# Mutating a nanobody against an ABM domain-containing protein

Target, an ABM domain-containing protein: MPQINVLFRVKVKAGREDEFYKLAGEMGRSTRAEDEGCITFTYHRHTRDPNDFFLYEQWRDREALQAHLDRLKEVYGPVSEGDFLPASLMDFWDDVQVDMYNVVD

Starting nanobody, numbered sequentially along the chain: DVQLVESGGGLVQPGGSLRLSCAASGDVPKLNLMGWYRQAPGKQRELVATIRYGGSTNYADSVKGRFTISRDNAKNTVYLQMNSLRPEDTAVYYCNARTLSYFEGTDRYWGQGTLVTVSS

Predicted complex (target, then binder):
């Protein structure tokens, strides 16, 4: 099963930036410690624009990523119809983009 | 293949109202996010409003309280009700739609735009 490499970009709503910064750090630590098959999971905040974050994540395979997504529902609550992450997370963001990549070696 | 077709643009006096519509046609997937962007002459394209499939909305500060976005999921159509229009709202308004998936990534669709002119 091929490795999954994801670039996840979000723009955080005005006034929620520091709250999300703290949550993103907590989520990163939890994910790396608890989710089997996590290779990389690290949020980054833009050095100048405090609402601009990206998450770089790598998963051993599709099943590892799916298990992570299932655990997010257990921890953060339900996914609304038409969304792909829990509403409590989606509510932080004005914009979300997800892009998949292959490693170049 | 998905096509987005905007309608409802035109010339209106300051303080007036317009309602924009954008319908998706073709083999339309579930559109997780739909929205409106605008571009005035000599300016960068900017976000106006977005609405998620479940109805959650987001607005640019410049239009809050004056513009209302809504969608009809059965018709794959998004609307923008624009009230209290100002000359600075003059722009080409573009419909946008996106699919969002961790395993398929993001597909993005754009309309060709509809002109809104606010002039006395």
């Amino acid at each position: 099963m091929p490795q999954i490499n994801v670039l996840f970009r979000v723009k955080v709503k005005a006034g929620r930036e520091d709250e999300f910064y703290k949550l993103a750090g907590e989520m990163g630590r939890s994910t790396r410690a608890e989710d089997e098959g996590c290779i990389t999971f690290t949020y980054h905040r833009h050095t100048r624009d405090p609402n601009d974050f990206f998450l770089y994540e790598q998963w051993r395979d599709r099943e590892a990523l799916q298990a992570h997504l299932d655990r997010l529902k257990e921890v953060y609550g339900p996914v609304s119809e038409g969304d792909f992450l829990p509403a409590s997370l989606m509510d932080f963001w004005d914009d979300v983009q997800v892009d998949m990549y292959n490693v170049v070696d | 293949d998905v096509q987005l077709v905007e309608s409802g643009g035109g010339l209106v006096q300051p303080g007036g109202s317009l309602r924009l519509s954008c319908a998706a046609s073709g083999d339309v997937p579930k559109l997780n996010l739909m929205g409106w962007y605008r571009q005035a002459p000599g300016k960068q394209r900017e976000l106006v409003a977005t609405i998620r499939y479940g109805g959650s909305t987001n607005y640019a500060d410049s239009v809050k309280g004056r513009f209302t976005i809504s969608r009809d999921n059965a018709k794959n159509t998004v609307y923008l009700q624009m009230n209290s229009l100002r000359p600075e709202d003059t722009a080409v308004y573009y419909c946008n739609a996106r699919t969002l998936s961790y395993f398929e990534g993001t597909d993005r669709y754009w309309g060709q735009g509809t002109l809104v002119t606010v002039s006395s």

All structures and outcomes here come from computed predictions, not from measurements.

## Round 1: R52->Y

R52->Y, in CDR2, was predicted to leave binding about the same, so the starting design remained the baseline. The arginine had formed salt bridges with target D83 and D91 and rested against M90. Tyrosine gave up the bridges but kept M90, reached V96 and hydrogen-bonded to the W93 backbone. These and other new contacts may have offset the lost charge pairing.

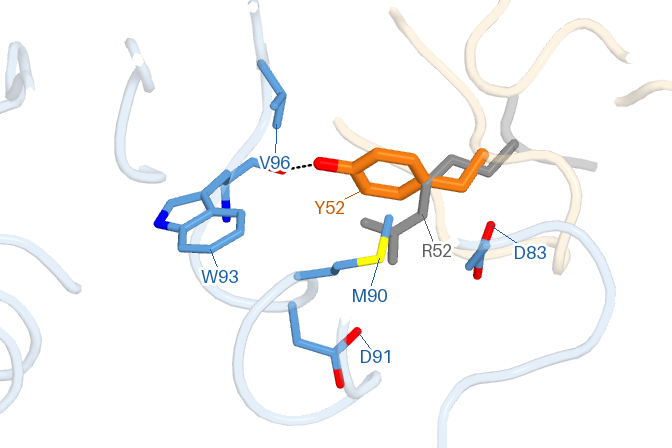
R52->Y, with the old side chain gray, the new one orange, and target D83, M90, D91, W93 and V96 blue. Only one of the repeated predictions is pictured each time, with dashes for its possible hydrogen bonds; the text goes by what most predictions agree on, which may be fewer bonds.

## Round 2: R52->D + L100->F + F103->M

Combining R52->D with the CDR3 mutations L100->F + F103->M was predicted to impair binding severely. No reliable complex emerged, so the new contacts are unknown. Aspartate would plausibly be repelled by target D83 and D91, while methionine removed a ring from the target helix bearing L65 and L69. Neither effect was isolated from the change at 100.

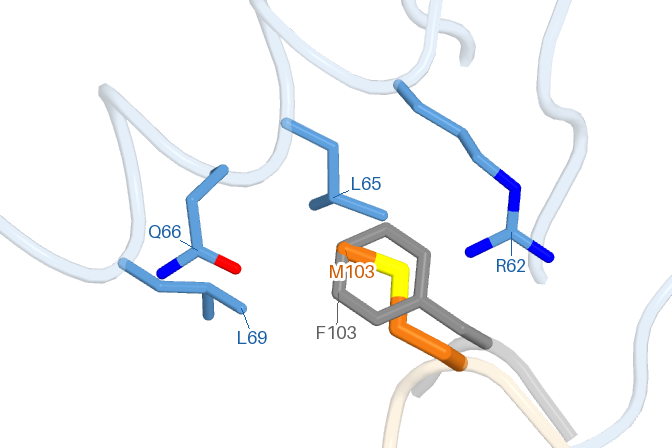
F103->M beside target R62, L65, Q66 and L69.

## Round 3: Y53->F + N58->V + L100->Y

Predicted binding hardly moved with Y53->F + N58->V + L100->Y, and the baseline stood. In CDR2, F53 lay against target E81 and G82 as tyrosine had, suggesting that the hydroxyl was dispensable. Binder V58 still touched target D94 but could not hydrogen-bond to it, and Y100 preserved the contact with target F84.

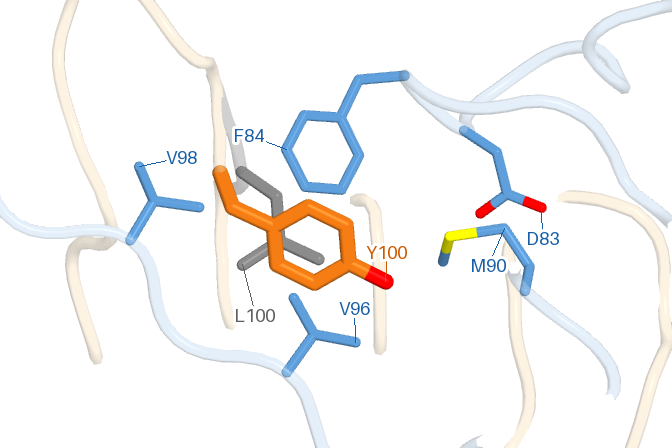
L100->Y among target D83, F84, M90, V96 and V98.

## Round 4: T106->Y

T106->Y, in CDR3, was predicted to impair binding and was dropped. Threonine had hydrogen-bonded to the backbone of target V98, partly through its own backbone, as neighboring strands do in a sheet. Tyrosine merely leaned on V98, and binder Y102 lost touch with target F8. Threonine's branched side chain favors an extended backbone, which may have supported the pairing.

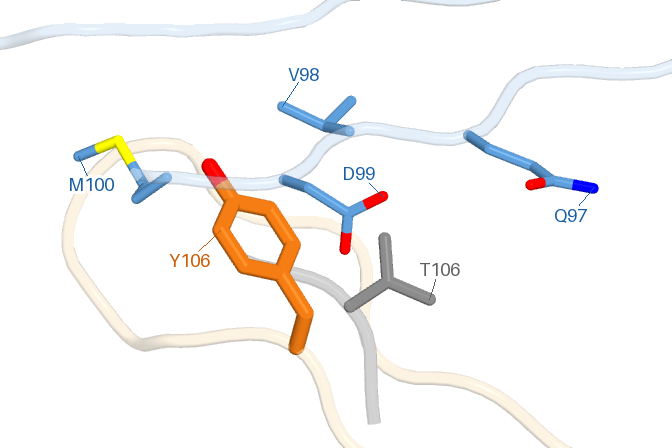
T106->Y along target Q97, V98, D99 and M100.

## Round 5: Y102->G + F103->L

The CDR3 pair Y102->G + F103->L was predicted to impair binding and was not kept. Y102 had filled a largely hydrophobic target pocket lined by V6, F8, L65, L69, F84, L85 and V98, with a hydrogen bond to E57. Glycine, lacking a side chain, only grazed the target. Binder L103 held target R62 and L65 but lost Q66 and L69. Reduced burial at either position could explain the result.

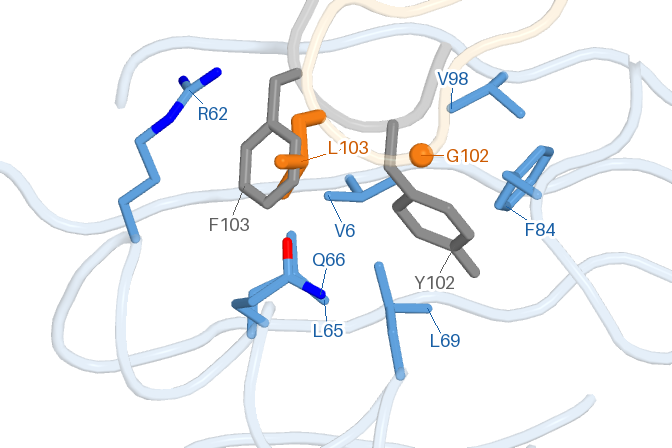
Y102->G + F103->L with target V6, R62, L65, Q66, L69, F84 and V98.

## Round 6: K30->G + T106->G

K30->G + T106->G impaired predicted binding, leaving the baseline unchanged. K30, in CDR1, had only a glancing contact with target G82 to lose. G106 lost the hydrogen bonds to target V98, perhaps because glycine made the loop too flexible. That reading agrees with round 4, although the mutations were not separated.

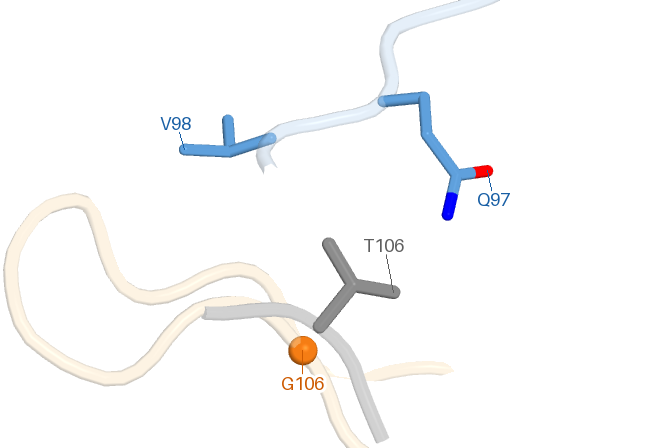
T106->G next to target Q97 and V98.

## Round 7: Y53->M + F103->P + T106->P

Y53->M + F103->P + T106->P was predicted to impair binding greatly and was discarded. The nanobody could not be placed with confidence, so contacts offer no explanation. Proline restricts the backbone and lacks an amide hydrogen, so it may have distorted CDR3 and disrupted pairing with target V98. Methionine also removed the ring beside target E81 and G82.

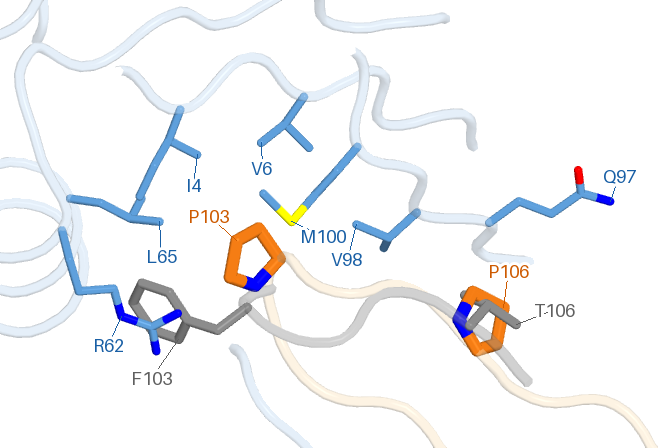
F103->P + T106->P near target R62, L65, Q97 and V98.

## Round 8: Y102->E + F103->D + T106->W

A large impairment of binding was predicted for Y102->E + F103->D + T106->W, which was also discarded. There was no dependable bound structure. Acidic side chains are costly to bury and probably suited target L65 and L69 poorly, while tryptophan may have disturbed position 106 as tyrosine had.

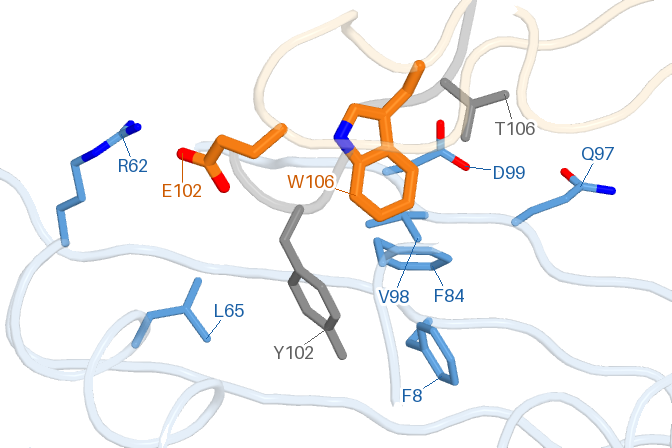
Y102->E + T106->W, overlaid on the baseline's pose, near target F8, L65, F84 and V98.

## Round 9: N32->H

N32->H, in CDR1, made little difference to predicted binding and was not adopted. Asparagine had hydrogen-bonded to the backbone of target G82, whereas histidine rested against neighboring D83. This looked like an even trade along the same target loop.

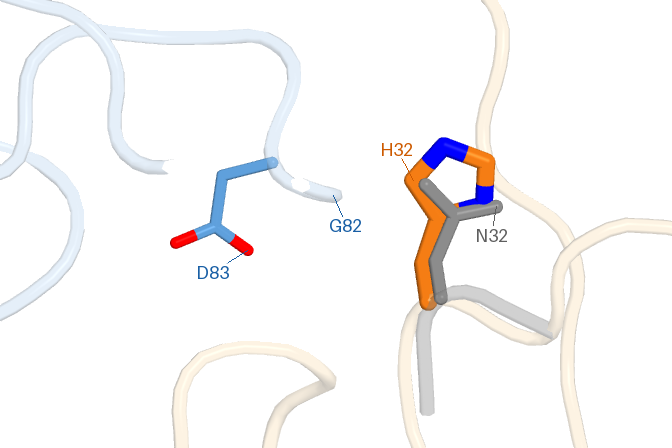
N32->H beside target G82 and D83.

## Round 10: G54->A + L100->N

G54->A + L100->N was predicted to improve binding, and the variant became the baseline. Local contacts explained little: A54, in CDR2, brushed target S80 as well as E81, and N100 lay against target F84 as leucine had. Elsewhere, binder K30 gained a salt bridge to target E81 and contact with G82, and binder R108 paired with target D95. The loops may have settled into better charge pairing, though neither mutation can be credited alone.

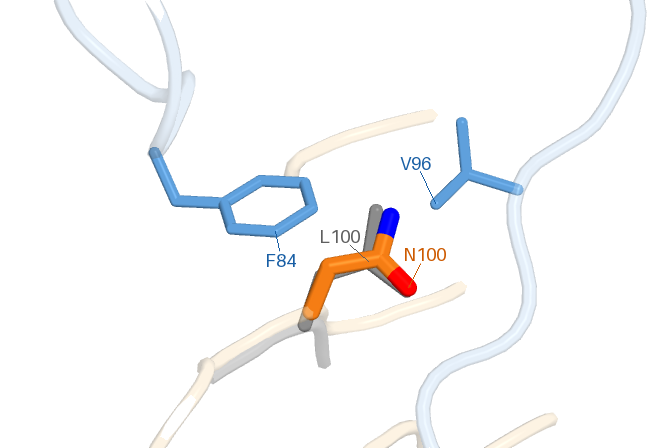
L100->N with target F84 and V96.

## Round 11: Y53->K + N100->W + Y102->F

Against the new baseline, Y53->K + N100->W + Y102->F was predicted to impair binding sharply. K53 retained target E81 and G82, and W100 spread beyond target F84 to D83, M90 and V96. F102, however, lost the hydrogen bond to target E57 and contact with V6, F8 and L85, while binder K30 lost its salt bridge. The missing hydroxyl may have unseated the ring, or the bulky tryptophan may have displaced it.

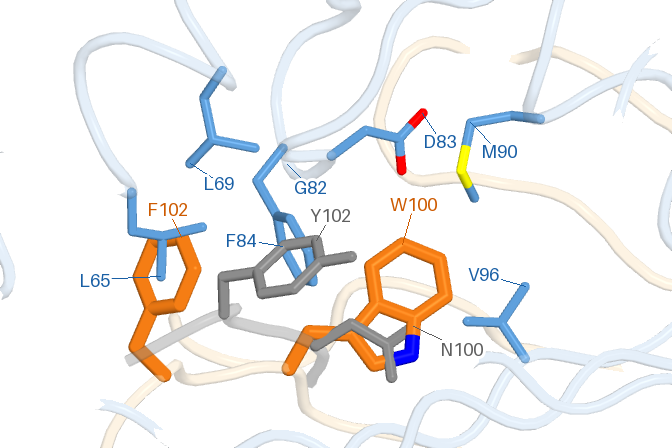
Y102->F + N100->W among target L65, L69, D83, F84, M90 and V96.

## Round 12: S101->A + F103->Y

With S101->A + F103->Y, binding was predicted to be impaired, so the baseline held. CDR3 position 101 made only marginal contact before and after. Y103 gained a hydrogen bond to target Q66 and kept R62 and L65, but left L69. The polar contact may have been a poor exchange for hydrophobic packing, though losing serine could also have affected the loop.

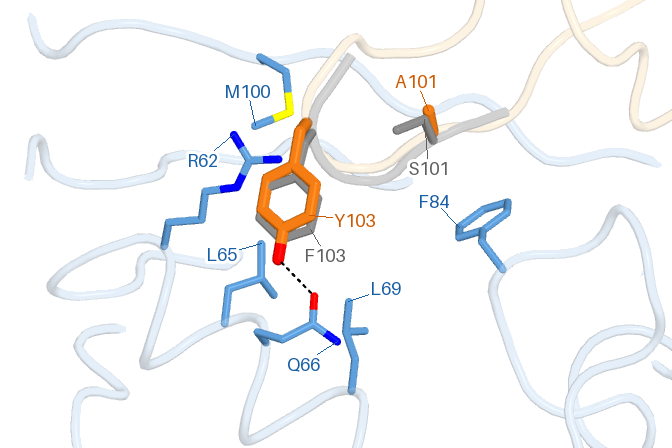
F103->Y + S101->A near target R62, L65, Q66, L69 and F84.

## Round 13: R98->N + N100->T + T106->L

R98->N + N100->T + T106->L, all in CDR3, was predicted to impair binding heavily and was set aside. N98 lost arginine's salt bridge to target D95, and T100 shifted from target F84 to G82. L106 added packing and kept the backbone pairing with target V98, but lost threonine's other hydrogen bond. Binder Y102 also lost packing against target E57 and L85, and binder R108 its bond to target Q97, suggesting a wider shift of the loop.

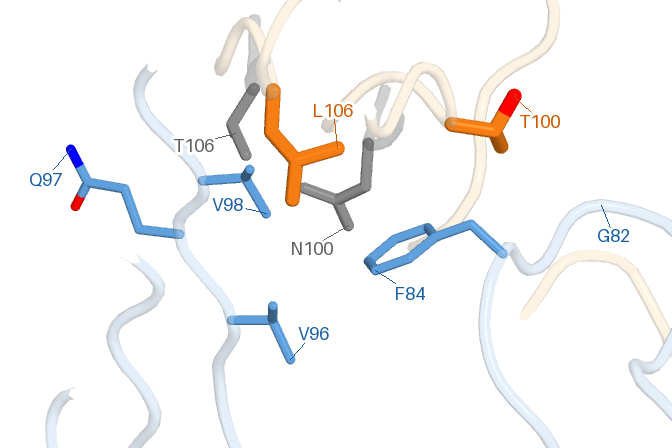
T106->L + N100->T with target G82, F84, V96, Q97 and V98.

## Round 14: S56->G

S56->G was predicted to be roughly neutral for binding and was not carried forward. Neither residue at this CDR2 position touched the target consistently, which probably explains the indifference.

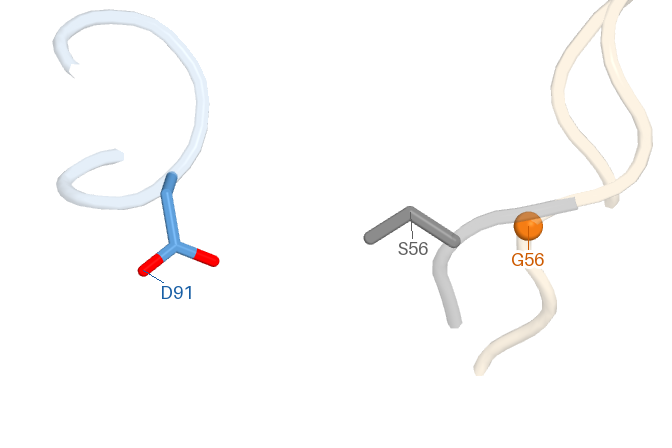
S56->G shown with target D91.

## Round 15: R98->Q

An improvement in binding was predicted for R98->Q, which joined the baseline. Glutamine exchanged the salt bridge with target D95 for a hydrogen bond to the V96 backbone, while binder K30 eased away from target G82. Binder R108 already paired with D95, so a second arginine may have offered less than a neutral amide bonding to the strand's edge. The asparagine of round 13 was perhaps too short to do this.

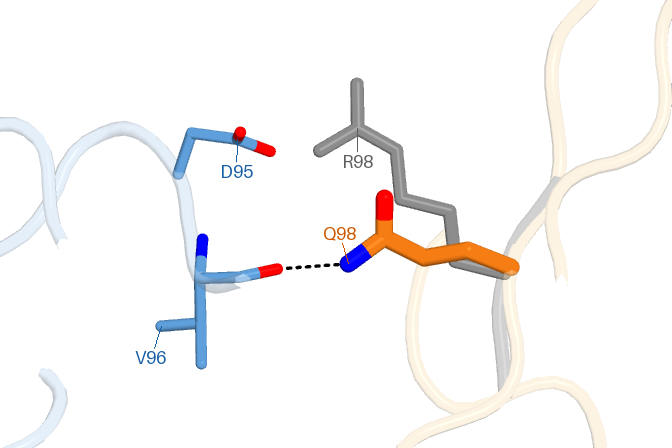
R98->Q beside target D95 and V96.

## Round 16: K30->R + L31->F + L33->I

The CDR1 set K30->R + L31->F + L33->I was predicted to improve binding and was kept. By now K30 only skimmed target E81 and G82, whereas arginine formed a salt bridge with E81, possibly helped by its longer reach. Framework residue L47 also came against target D94. Positions 31 and 33 had no persistent target contact before or after, but may have contributed by shaping the loop.

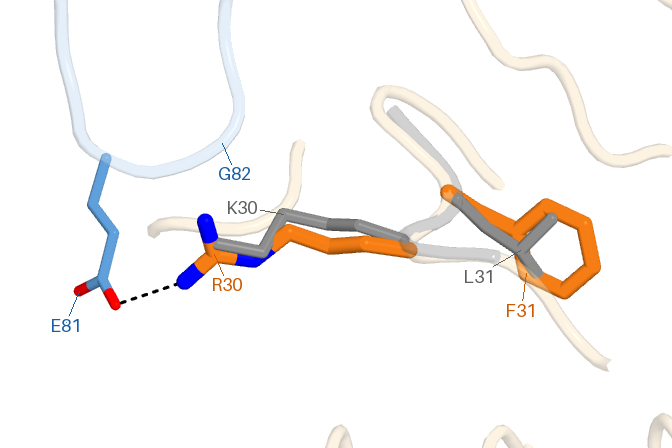
K30->R + L31->F with target E81 and G82.

## Round 17: Y53->L + Y102->S + T106->D

Y53->L + Y102->S + T106->D was predicted to impair binding drastically, and the baseline stayed. Without a trustworthy complex, the reasons are inferred. Serine was probably too small for the Y102 pocket, aspartate may have weakened strand pairing with target V98, and leucine removed the ring beside target E81.

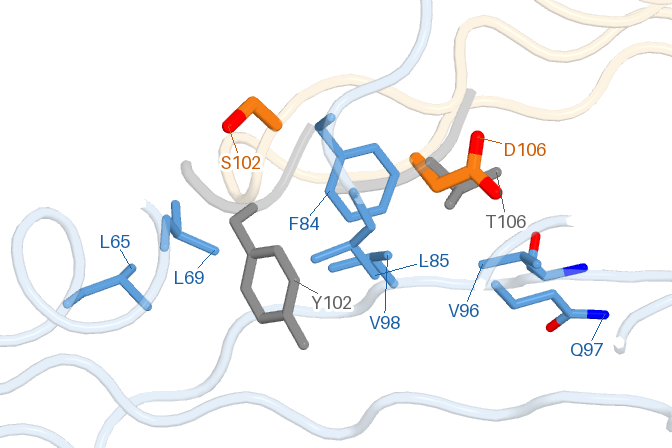
Y102->S + T106->D near target L65, L69, F84, Q97 and V98.

## The final design and what the target wants

The best design came from round 16 and was predicted to bind far better than the start. It carried K30->R + L31->F + L33->I + G54->A + R98->Q + L100->N.

Final sequence: DVQLVESGGGLVQPGGSLRLSCAASGDVPRFNIMGWYRQAPGKQRELVATIRYAGSTNYADSVKGRFTISRDNAKNTVYLQMNSLRPEDTAVYYCNAQTNSYFEGTDRYWGQGTLVTVSS

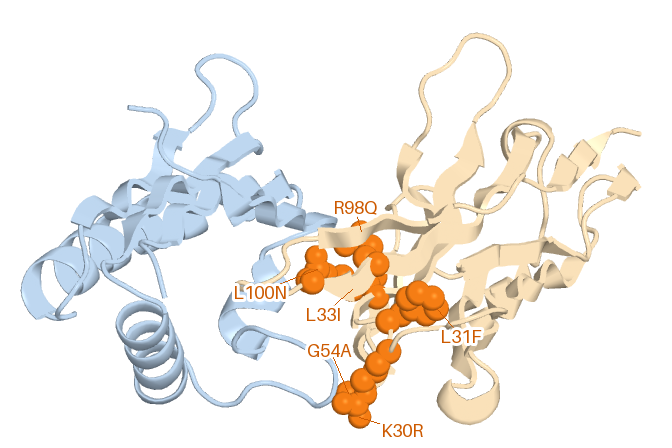
The final complex, with the target pale blue, the binder pale orange and the mutated side chains as orange spheres.

The predictions favor an interface built on CDR3: tyrosine at 102 to fill the hydrophobic pocket and bond to target E57, phenylalanine at 103 against the target helix, and threonine at 106 to pair with the backbone of target V98. Every variant that altered any of these fared worse, although only 106 was changed alone.

Around this core, they favor arginines at binder 30, 52 and 108, facing target E81, D83/D91 and D95 respectively. Positive charge was not always needed: tyrosine was tolerated at 52, and glutamine beat arginine at 98, although its hydrogen bond was not evident in the final complex. Binder positions 32, 53, 56, 58 and 100 each accepted some change.

The predictions argue against small or acidic residues at 102, acid or proline at 103, and large, flexible or backbone-distorting replacements at 106. Acid at 52 is also suspect. Most of these warnings rest on combined mutations, in which extra packing did not make up for a loosened core.